# Mutating a minibinder against a GHMP kinase family protein

The target is a GHMP kinase C-terminal domain-containing protein from Actinomycetota.

Target sequence: MEPLEQRPLDITLVVPPLVVSTPAVYRAWDELGGPRAHGPNDLEPAALLVQPLLARWRDRITEATGVAPTLAGSGAAWFLVGHHSLAAALPEATVVQTRTDRQQHAAGGR

Starting binder sequence: SNYLSELILRIFLSLLDDTVKTGSKKALKAFIAIFGNGIYGKKAKITYEEAREKYKNEKDPEKKKIAKERKDFLKEYLLKNYGEKVKN

Computed backbone of the complex, before any changes:
């Protein structure tokens, strides 16, 4: 089976109406002991300490889609692989559907 | 692992393309929300330098126009958000 990470991916981004301080997330991450192998984004526990409302948005997205989203960087955005119809379920958020480019292999490597 | 770093970079490029090519205000808002902090400025600078090289080396007029638009958007983004001046 070919790795799916090598193909263009449909991505749904959810941007809640929240402010997340990136410096505060990194300070919290350091206080939590730095890197841990807990899911796709090690910054999530730190981000949730800084902005607890991120967890409510994560749970709403999970309920609407059946799939747990991934935190984008330090926040405030969440993302899912695939195109999910979330705009009606999450009217307070900006929901963006996009598609990644697979040119890394076709355009001459790294 | 490098998978998340690679995926975030791919999302960066896809939002950049959506913003530049379609004028999507939603893509711009998402781009700013995820990449508008200082930690991603270094990635944007590296991406600008790669876009500049692609523009310089691209021979297909249509692809060269697209490469120029990506390069120019990143140049303006770096200046406006980080005060970073870069080569033309």

Every structure and outcome here reflects a computer model's view of the interface, and none is a laboratory measurement.

## Design 1

From what the model says, mutating binder Ile11 to Ser and Asn37 to Thr likely diminishes binding. Ile11, on helix 1, nestles against target Ile11, Leu13 and Phe79, while loop residue Asn37 hydrogen-bonds to target Thr22. Small, polar serine probably suits that hydrophobic patch poorly, but the variant cannot be placed reliably, and either mutation could be responsible.

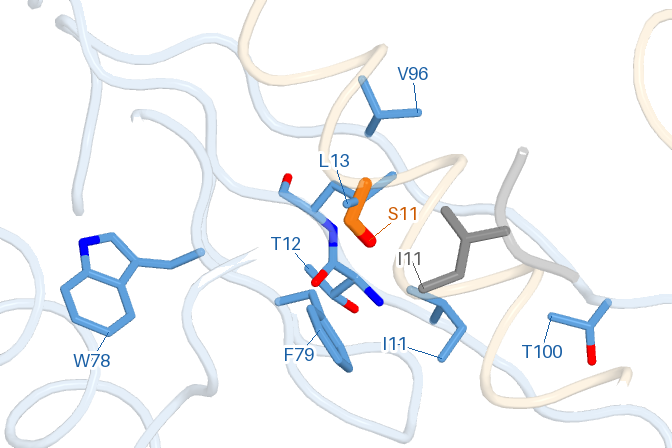
Ile11 to Ser overlaid on the earlier pose near target Ile11, Leu13 and Phe79, with the old side chain gray, the new one orange and target residues blue. In every panel, a dashed line is a polar contact in that particular model; a bond that most other predictions lack is treated as absent in the text.

## Design 2

Put simply, Lys29 to Ser with Tyr40 to Arg is predicted to make this binder stick less tightly. Lys29, on helix 2, hydrogen-bonds to target Thr94, and Tyr40, on helix 3, rests against target Gly73. The new contacts are uncertain, but serine may fall short of Thr94, and arginine puts a charge where a ring lay.

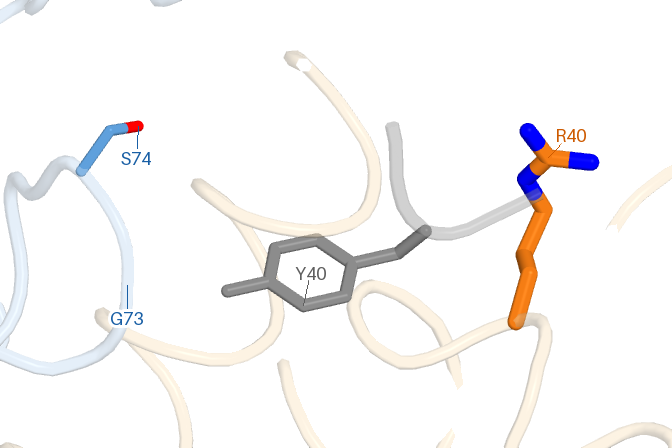
Tyr40 to Arg on the earlier pose, near target Gly73 and Ser74.

## Design 3

With binder Leu7 to Trp and Ala33 to Tyr, predicted binding strength seems lower than for the running best. Leu7 leans on target Phe79, and Ala33 just grazes target Val15, Gly75 and Ala76. No dependable pose emerges; either bulky ring might crowd the interface.

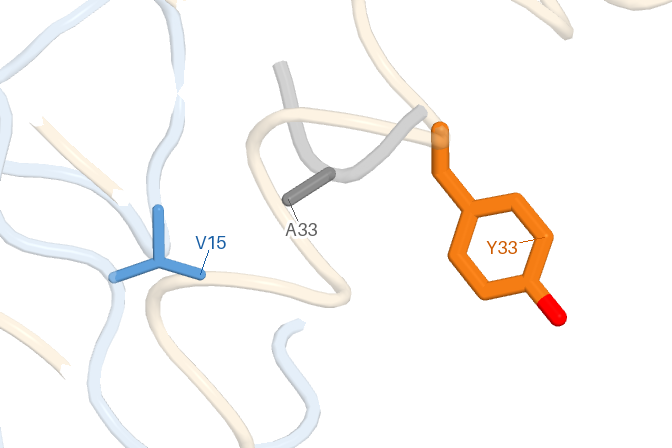
Ala33 to Tyr on the earlier pose, near target Val15.

## Design 4

In silico, binder Lys29 to Tyr should lower affinity for the target. This lone mutation isolates the lysine, which both lies against and hydrogen-bonds to target Thr94. Tyrosine's placement is unresolved, but its rigid ring probably cannot imitate that flexible, amine-tipped chain.

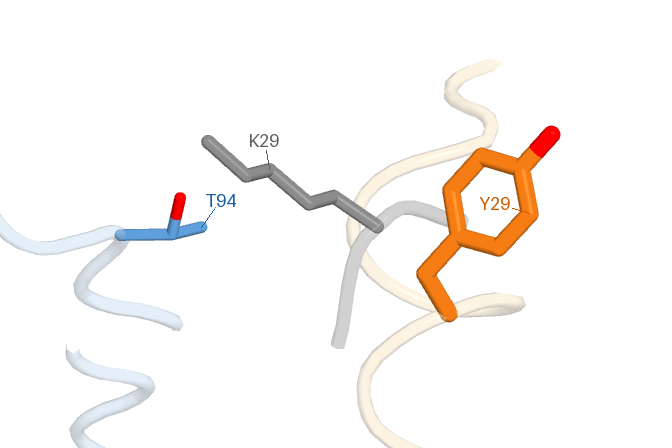
Lys29 to Tyr beside target Thr94.

## Design 5

Binder Glu6 to Gln with Ile11 to Ser likely weakens binding, according to the model. Glu6 has no consistent target contact, whereas Ile11 covers target Ile11, Leu13 and Phe79. Suspicion again falls on lost hydrophobic packing, although the serine is not tested alone and the variant's pose is uncertain.

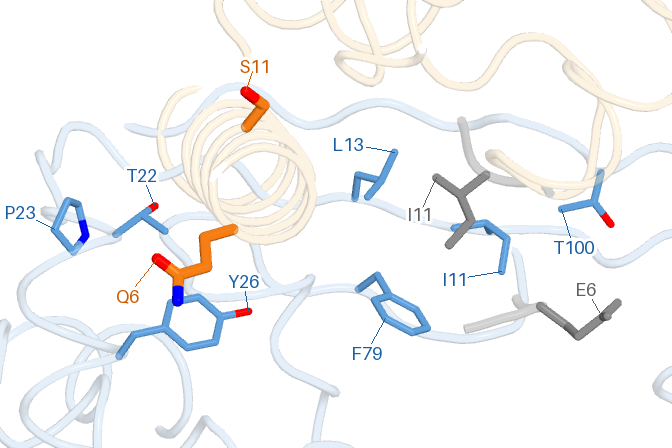
Ile11 to Ser and Glu6 to Gln on the earlier pose, with target Ile11, Leu13 and Phe79.

## Design 6

Ile11 to Leu with Ala33 to Val is expected to loosen the binder's hold. Leucine stays hydrophobic but presents a different shape to target Ile11, Leu13 and Phe79, while valine adds bulk near target Val15, Gly75 and Ala76. Shape may matter at either site, though there is no reliable pose to check.

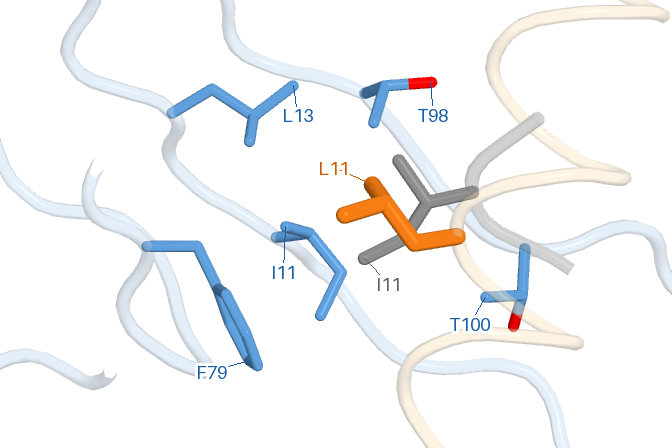
Ile11 to Leu among target Ile11, Leu13 and Phe79.

## Design 7

For binder Ser14 to Glu with Tyr40 to Phe, computed binding strength falls below the running best. Ser14, on helix 1, hydrogen-bonds to target Thr98, where a longer, charged glutamate may not fit. Phenylalanine keeps the ring that meets target Gly73 but drops the hydroxyl. Neither new side chain can be placed with confidence.

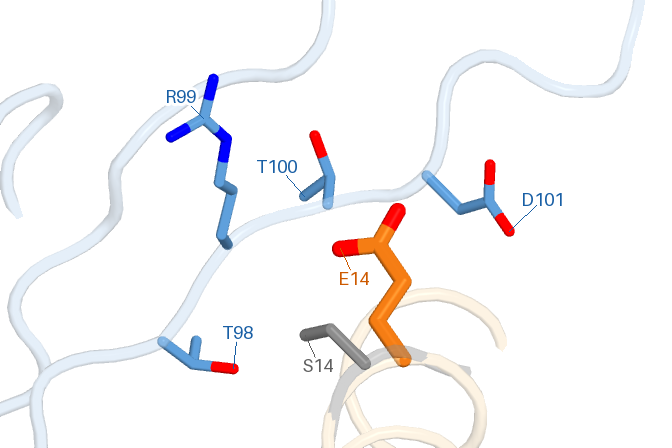
Ser14 to Glu on the earlier pose, near target Thr98, Arg99, Thr100 and Asp101.

## Design 8

In silico, binder Ile39 to Val with Tyr40 to Phe should reduce affinity. Loop residue Ile39 sits against target Tyr26, and Tyr40 against target Gly73. Both mutations trim a side chain and could thin these contacts, although the resulting geometry is unclear.

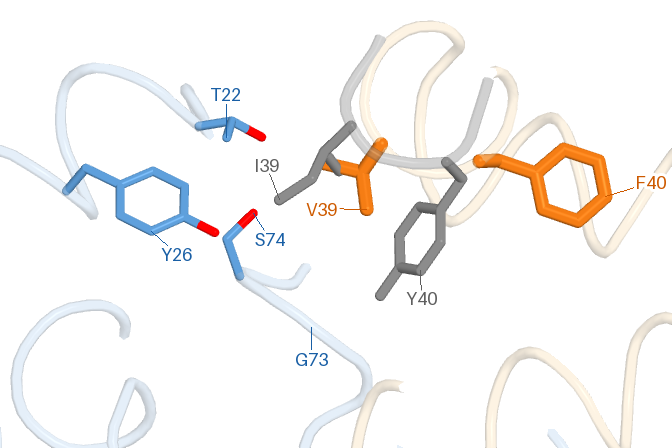
Ile39 to Val and Tyr40 to Phe, with target Thr22, Tyr26, Gly73 and Ser74.

## Design 9

The model suggests that binder Ile39 to Met with Tyr40 to Phe diminishes binding. Methionine offers target Tyr26 a flexible chain in place of a branched one, and no trustworthy pose results. Three weaker designs now share Phe40, so the missing hydroxyl near target Gly73 could be a common cause, but none isolates it.

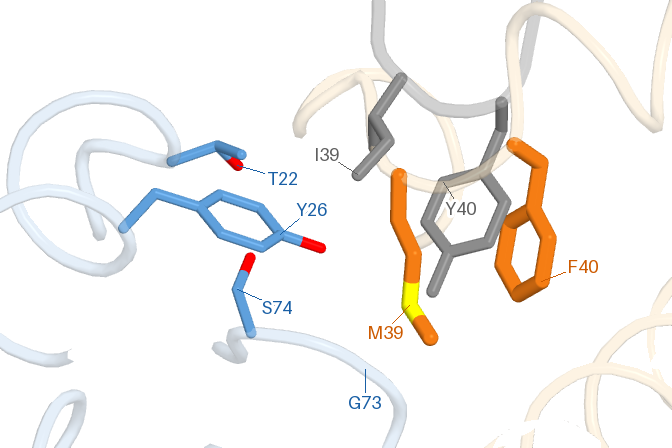
Ile39 to Met and Tyr40 to Phe, with target Tyr26 and Gly73.

## Design 10

Simply put, Ser14 to Asn with Leu15 to Ala is predicted to weaken the binder's grip. Ser14 hydrogen-bonds to target Thr98, and Leu15 presses against target Leu13 and Thr98. The new arrangement is uncertain, but alanine may leave a hydrophobic gap, and asparagine may need more room than serine.

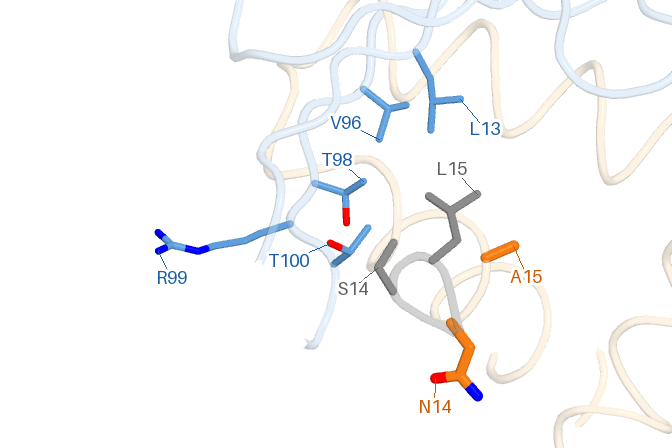
Ser14 to Asn and Leu15 to Ala on the earlier pose, near target Leu13 and Thr98.

## Design 11

With binder Ala30 to Ser and Ile39 to Leu, modelled binding seems weaker than for the running best. Ala30 meets target Val96, a nonpolar neighbour that may disfavor a hydroxyl. Leucine reshapes the side chain facing target Tyr26. Without a firm pose, both explanations remain open.

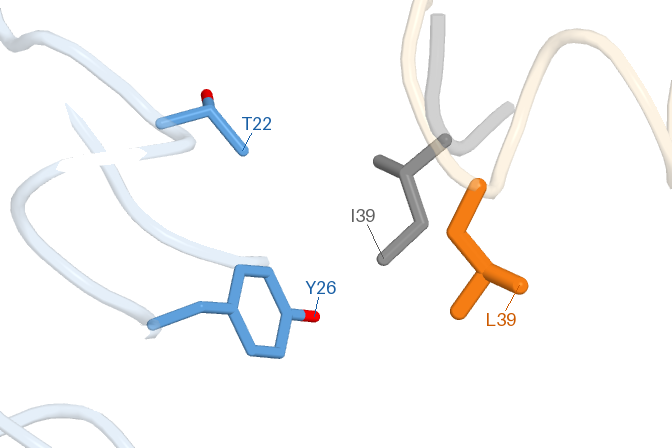
Ile39 to Leu on the earlier pose, near target Thr22 and Tyr26.

## Design 12

Binder Leu7 to Gln with Lys26 to Ser should lower computed affinity. Leu7 contacts target Phe79, and Lys26 lies along target Thr94. Polar glutamine and short serine could each sacrifice packing, though their contacts are unresolved. The starting design remains the running best.

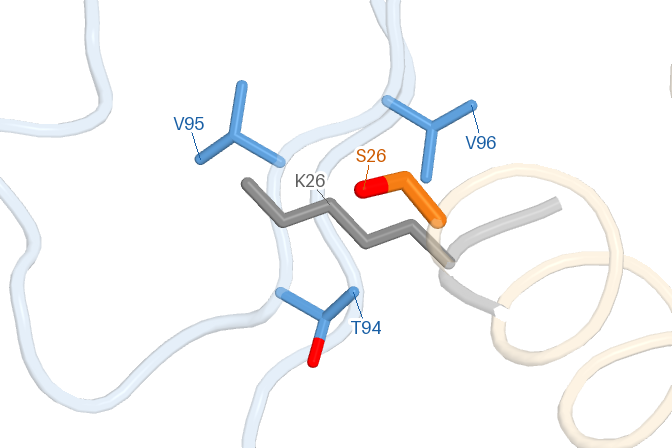
Lys26 to Ser on the earlier pose, near target Thr94, Val95 and Val96.

## Design 13

From what the model says, binder Ser14 to Ala with Tyr48 to His likely enhances binding greatly. Ala14 gives up serine's hydrogen bond to target Thr98 and only brushes target Thr98, Arg99 and Thr100. Position 48, on helix 3, has no lasting target contact before or after. Elsewhere, binder Asn37 gains a backbone hydrogen bond to target Thr22.

Alanine favors helices and may steady helix 1, but the contacts do not explain so large a gain, and neither mutation can be credited alone. Both carry forward in the new running best.

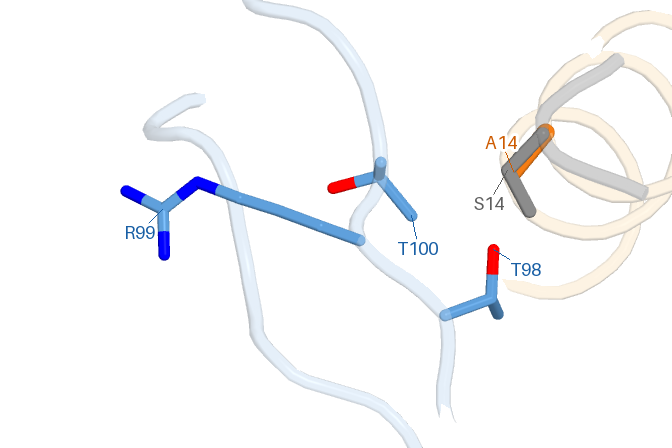
Ser14 to Ala beside target Thr98, Arg99 and Thr100.

## Design 14

Leu9 to Val with Ala30 to Leu is predicted to make the binder stick far less tightly. Leu9 has no regular target partner, while Ala30 now lightly touches target Val15 and Val96. Leucine may overfill that space, and valine may destabilize helix 1, but no reliable pose settles the matter.

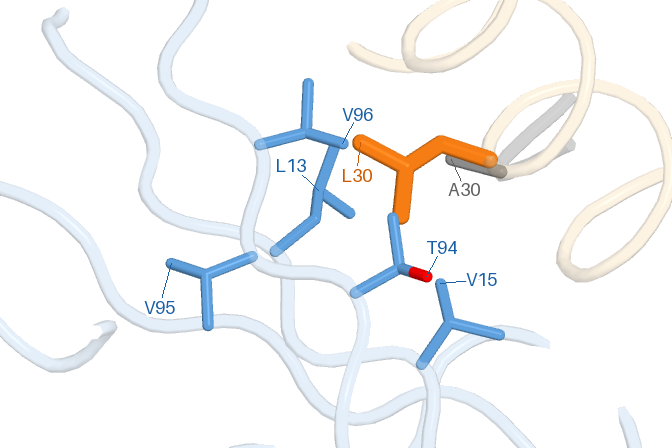
Ala30 to Leu on the earlier pose, near target Leu13, Val15 and Val96.

## Design 15

Predicted binding strength for the binder's Leu9 to Gly variant seems higher than for the running best. Neither residue holds a target contact, so the effect appears indirect. Binder Arg10 trades packing against target Gln6 for target Asp101, and binder Ile66, on helix 4, now meets target Gln103. Glycine usually weakens helices, but removing bulk here may let the binder settle differently. Gly9 carries forward with Ala14 and His48.

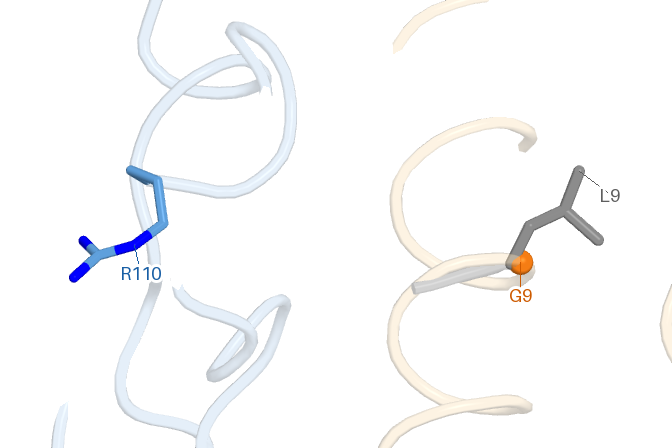
Leu9 to Gly, with target Arg110.

## Design 16

In silico, binder Gly41 to Glu should leave affinity about the same. This helix 3 position makes no persistent target contact with either residue, which may be why the added charge is tolerated. The mutation is not kept.

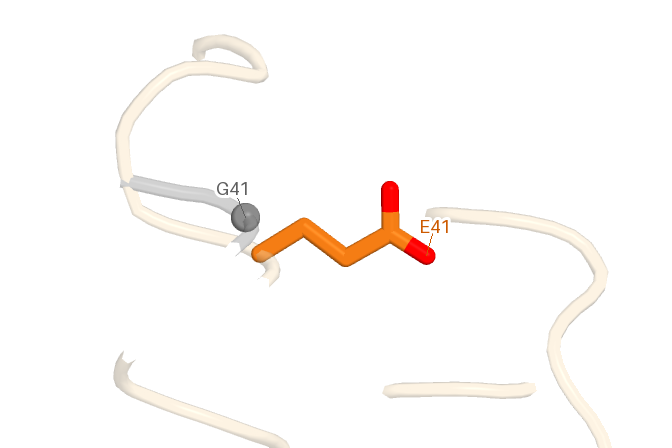
Gly41 to Glu, with no target residue close enough to draw.

## Design 17

By the model's account, binder Leu4 to Phe with Ile39 to Thr likely has little effect on binding. Leu4 touches target Asn41, and Phe4 extends that contact to target Pro40, Thr70 and Phe79. Binder Ile8 and Arg10 also gain packing with target Phe79 and Leu9, respectively. However, Thr39 only skims target Thr22, Tyr26 and Ser74, where isoleucine packed against Tyr26. Gains and losses may cancel, and neither mutation is kept.

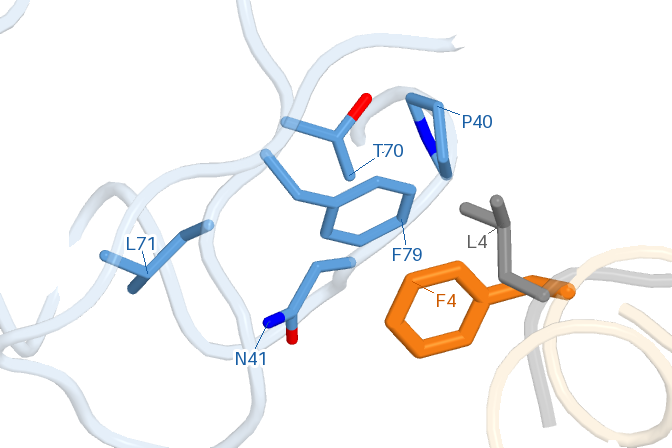
Leu4 to Phe among target Pro40, Asn41, Thr70 and Phe79.

## Design 18

Put simply, Arg70 to Lys is expected to make this binder hold less tightly. Neither residue at this helix 4 position steadily contacts the target. Yet binder Arg10 loses its hydrogen bond to the backbone of target Glu5, and binder Ile66 parts from target Gln103. Arginine may support the binder's shape in a way that lysine, despite its matching charge, does not. Arg70 stays.

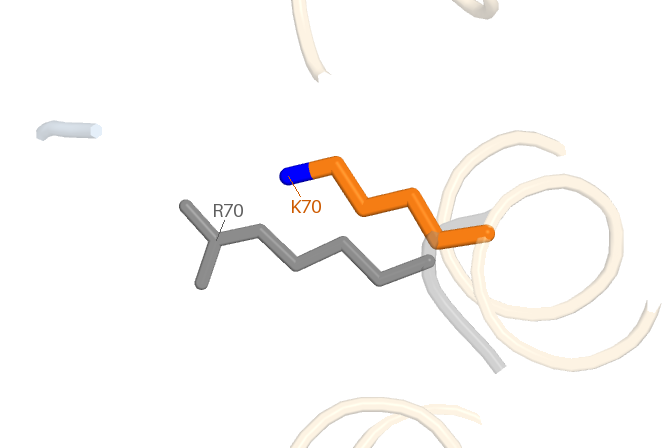
Arg70 to Lys, with no target residue close enough to draw.

## What this target wants from a binder

The overall best is design 15, carrying Leu9 to Gly, Ser14 to Ala and Tyr48 to His. It has a confidently modelled interface and is predicted to bind far better than the start.

Final binder sequence: SNYLSELIGRIFLALLDDTVKTGSKKALKAFIAIFGNGIYGKKAKITHEEAREKYKNEKDPEKKKIAKERKDFLKEYLLKNYGEKVKN

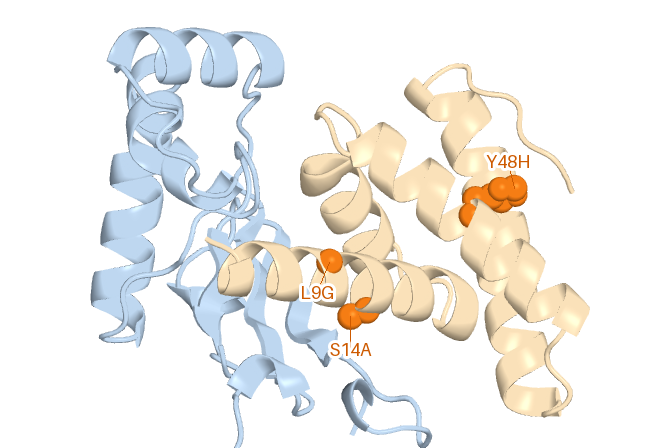
The final complex, with the target pale blue, the binder pale orange and side chains that differ from the start as orange spheres.

The predictions favor a hydrophobic face on helix 1: binder Leu7, Ile11 and Leu15 cover the patch formed by target Ile11, Leu13 and Phe79. Binder Ile8 and Ile34 add nonpolar packing at target Ala72, as Ile39 does at target Tyr26.

They also favor polar anchors around that face. Binder Arg10 hydrogen-bonds to target Thr100 and the backbone of target Glu5 and Arg7, and forms a salt bridge with target Asp101. Binder Asp18 pairs with target Thr98 and Arg102, a long, flexible Lys29 reaches target Thr94, and Asn37 makes a backbone hydrogen bond to target Thr22.

Beyond these contacts, the model prefers binder Gly9, Arg70 and the pairing of Ala14 with His48. It disfavors tyrosine at binder position 29 and lysine at 70. More tentatively, because the evidence comes from paired mutations, it argues against polar residues at 7 and 11, larger ones at 14, 30 and 33, shortening Leu15 and replacing Tyr40.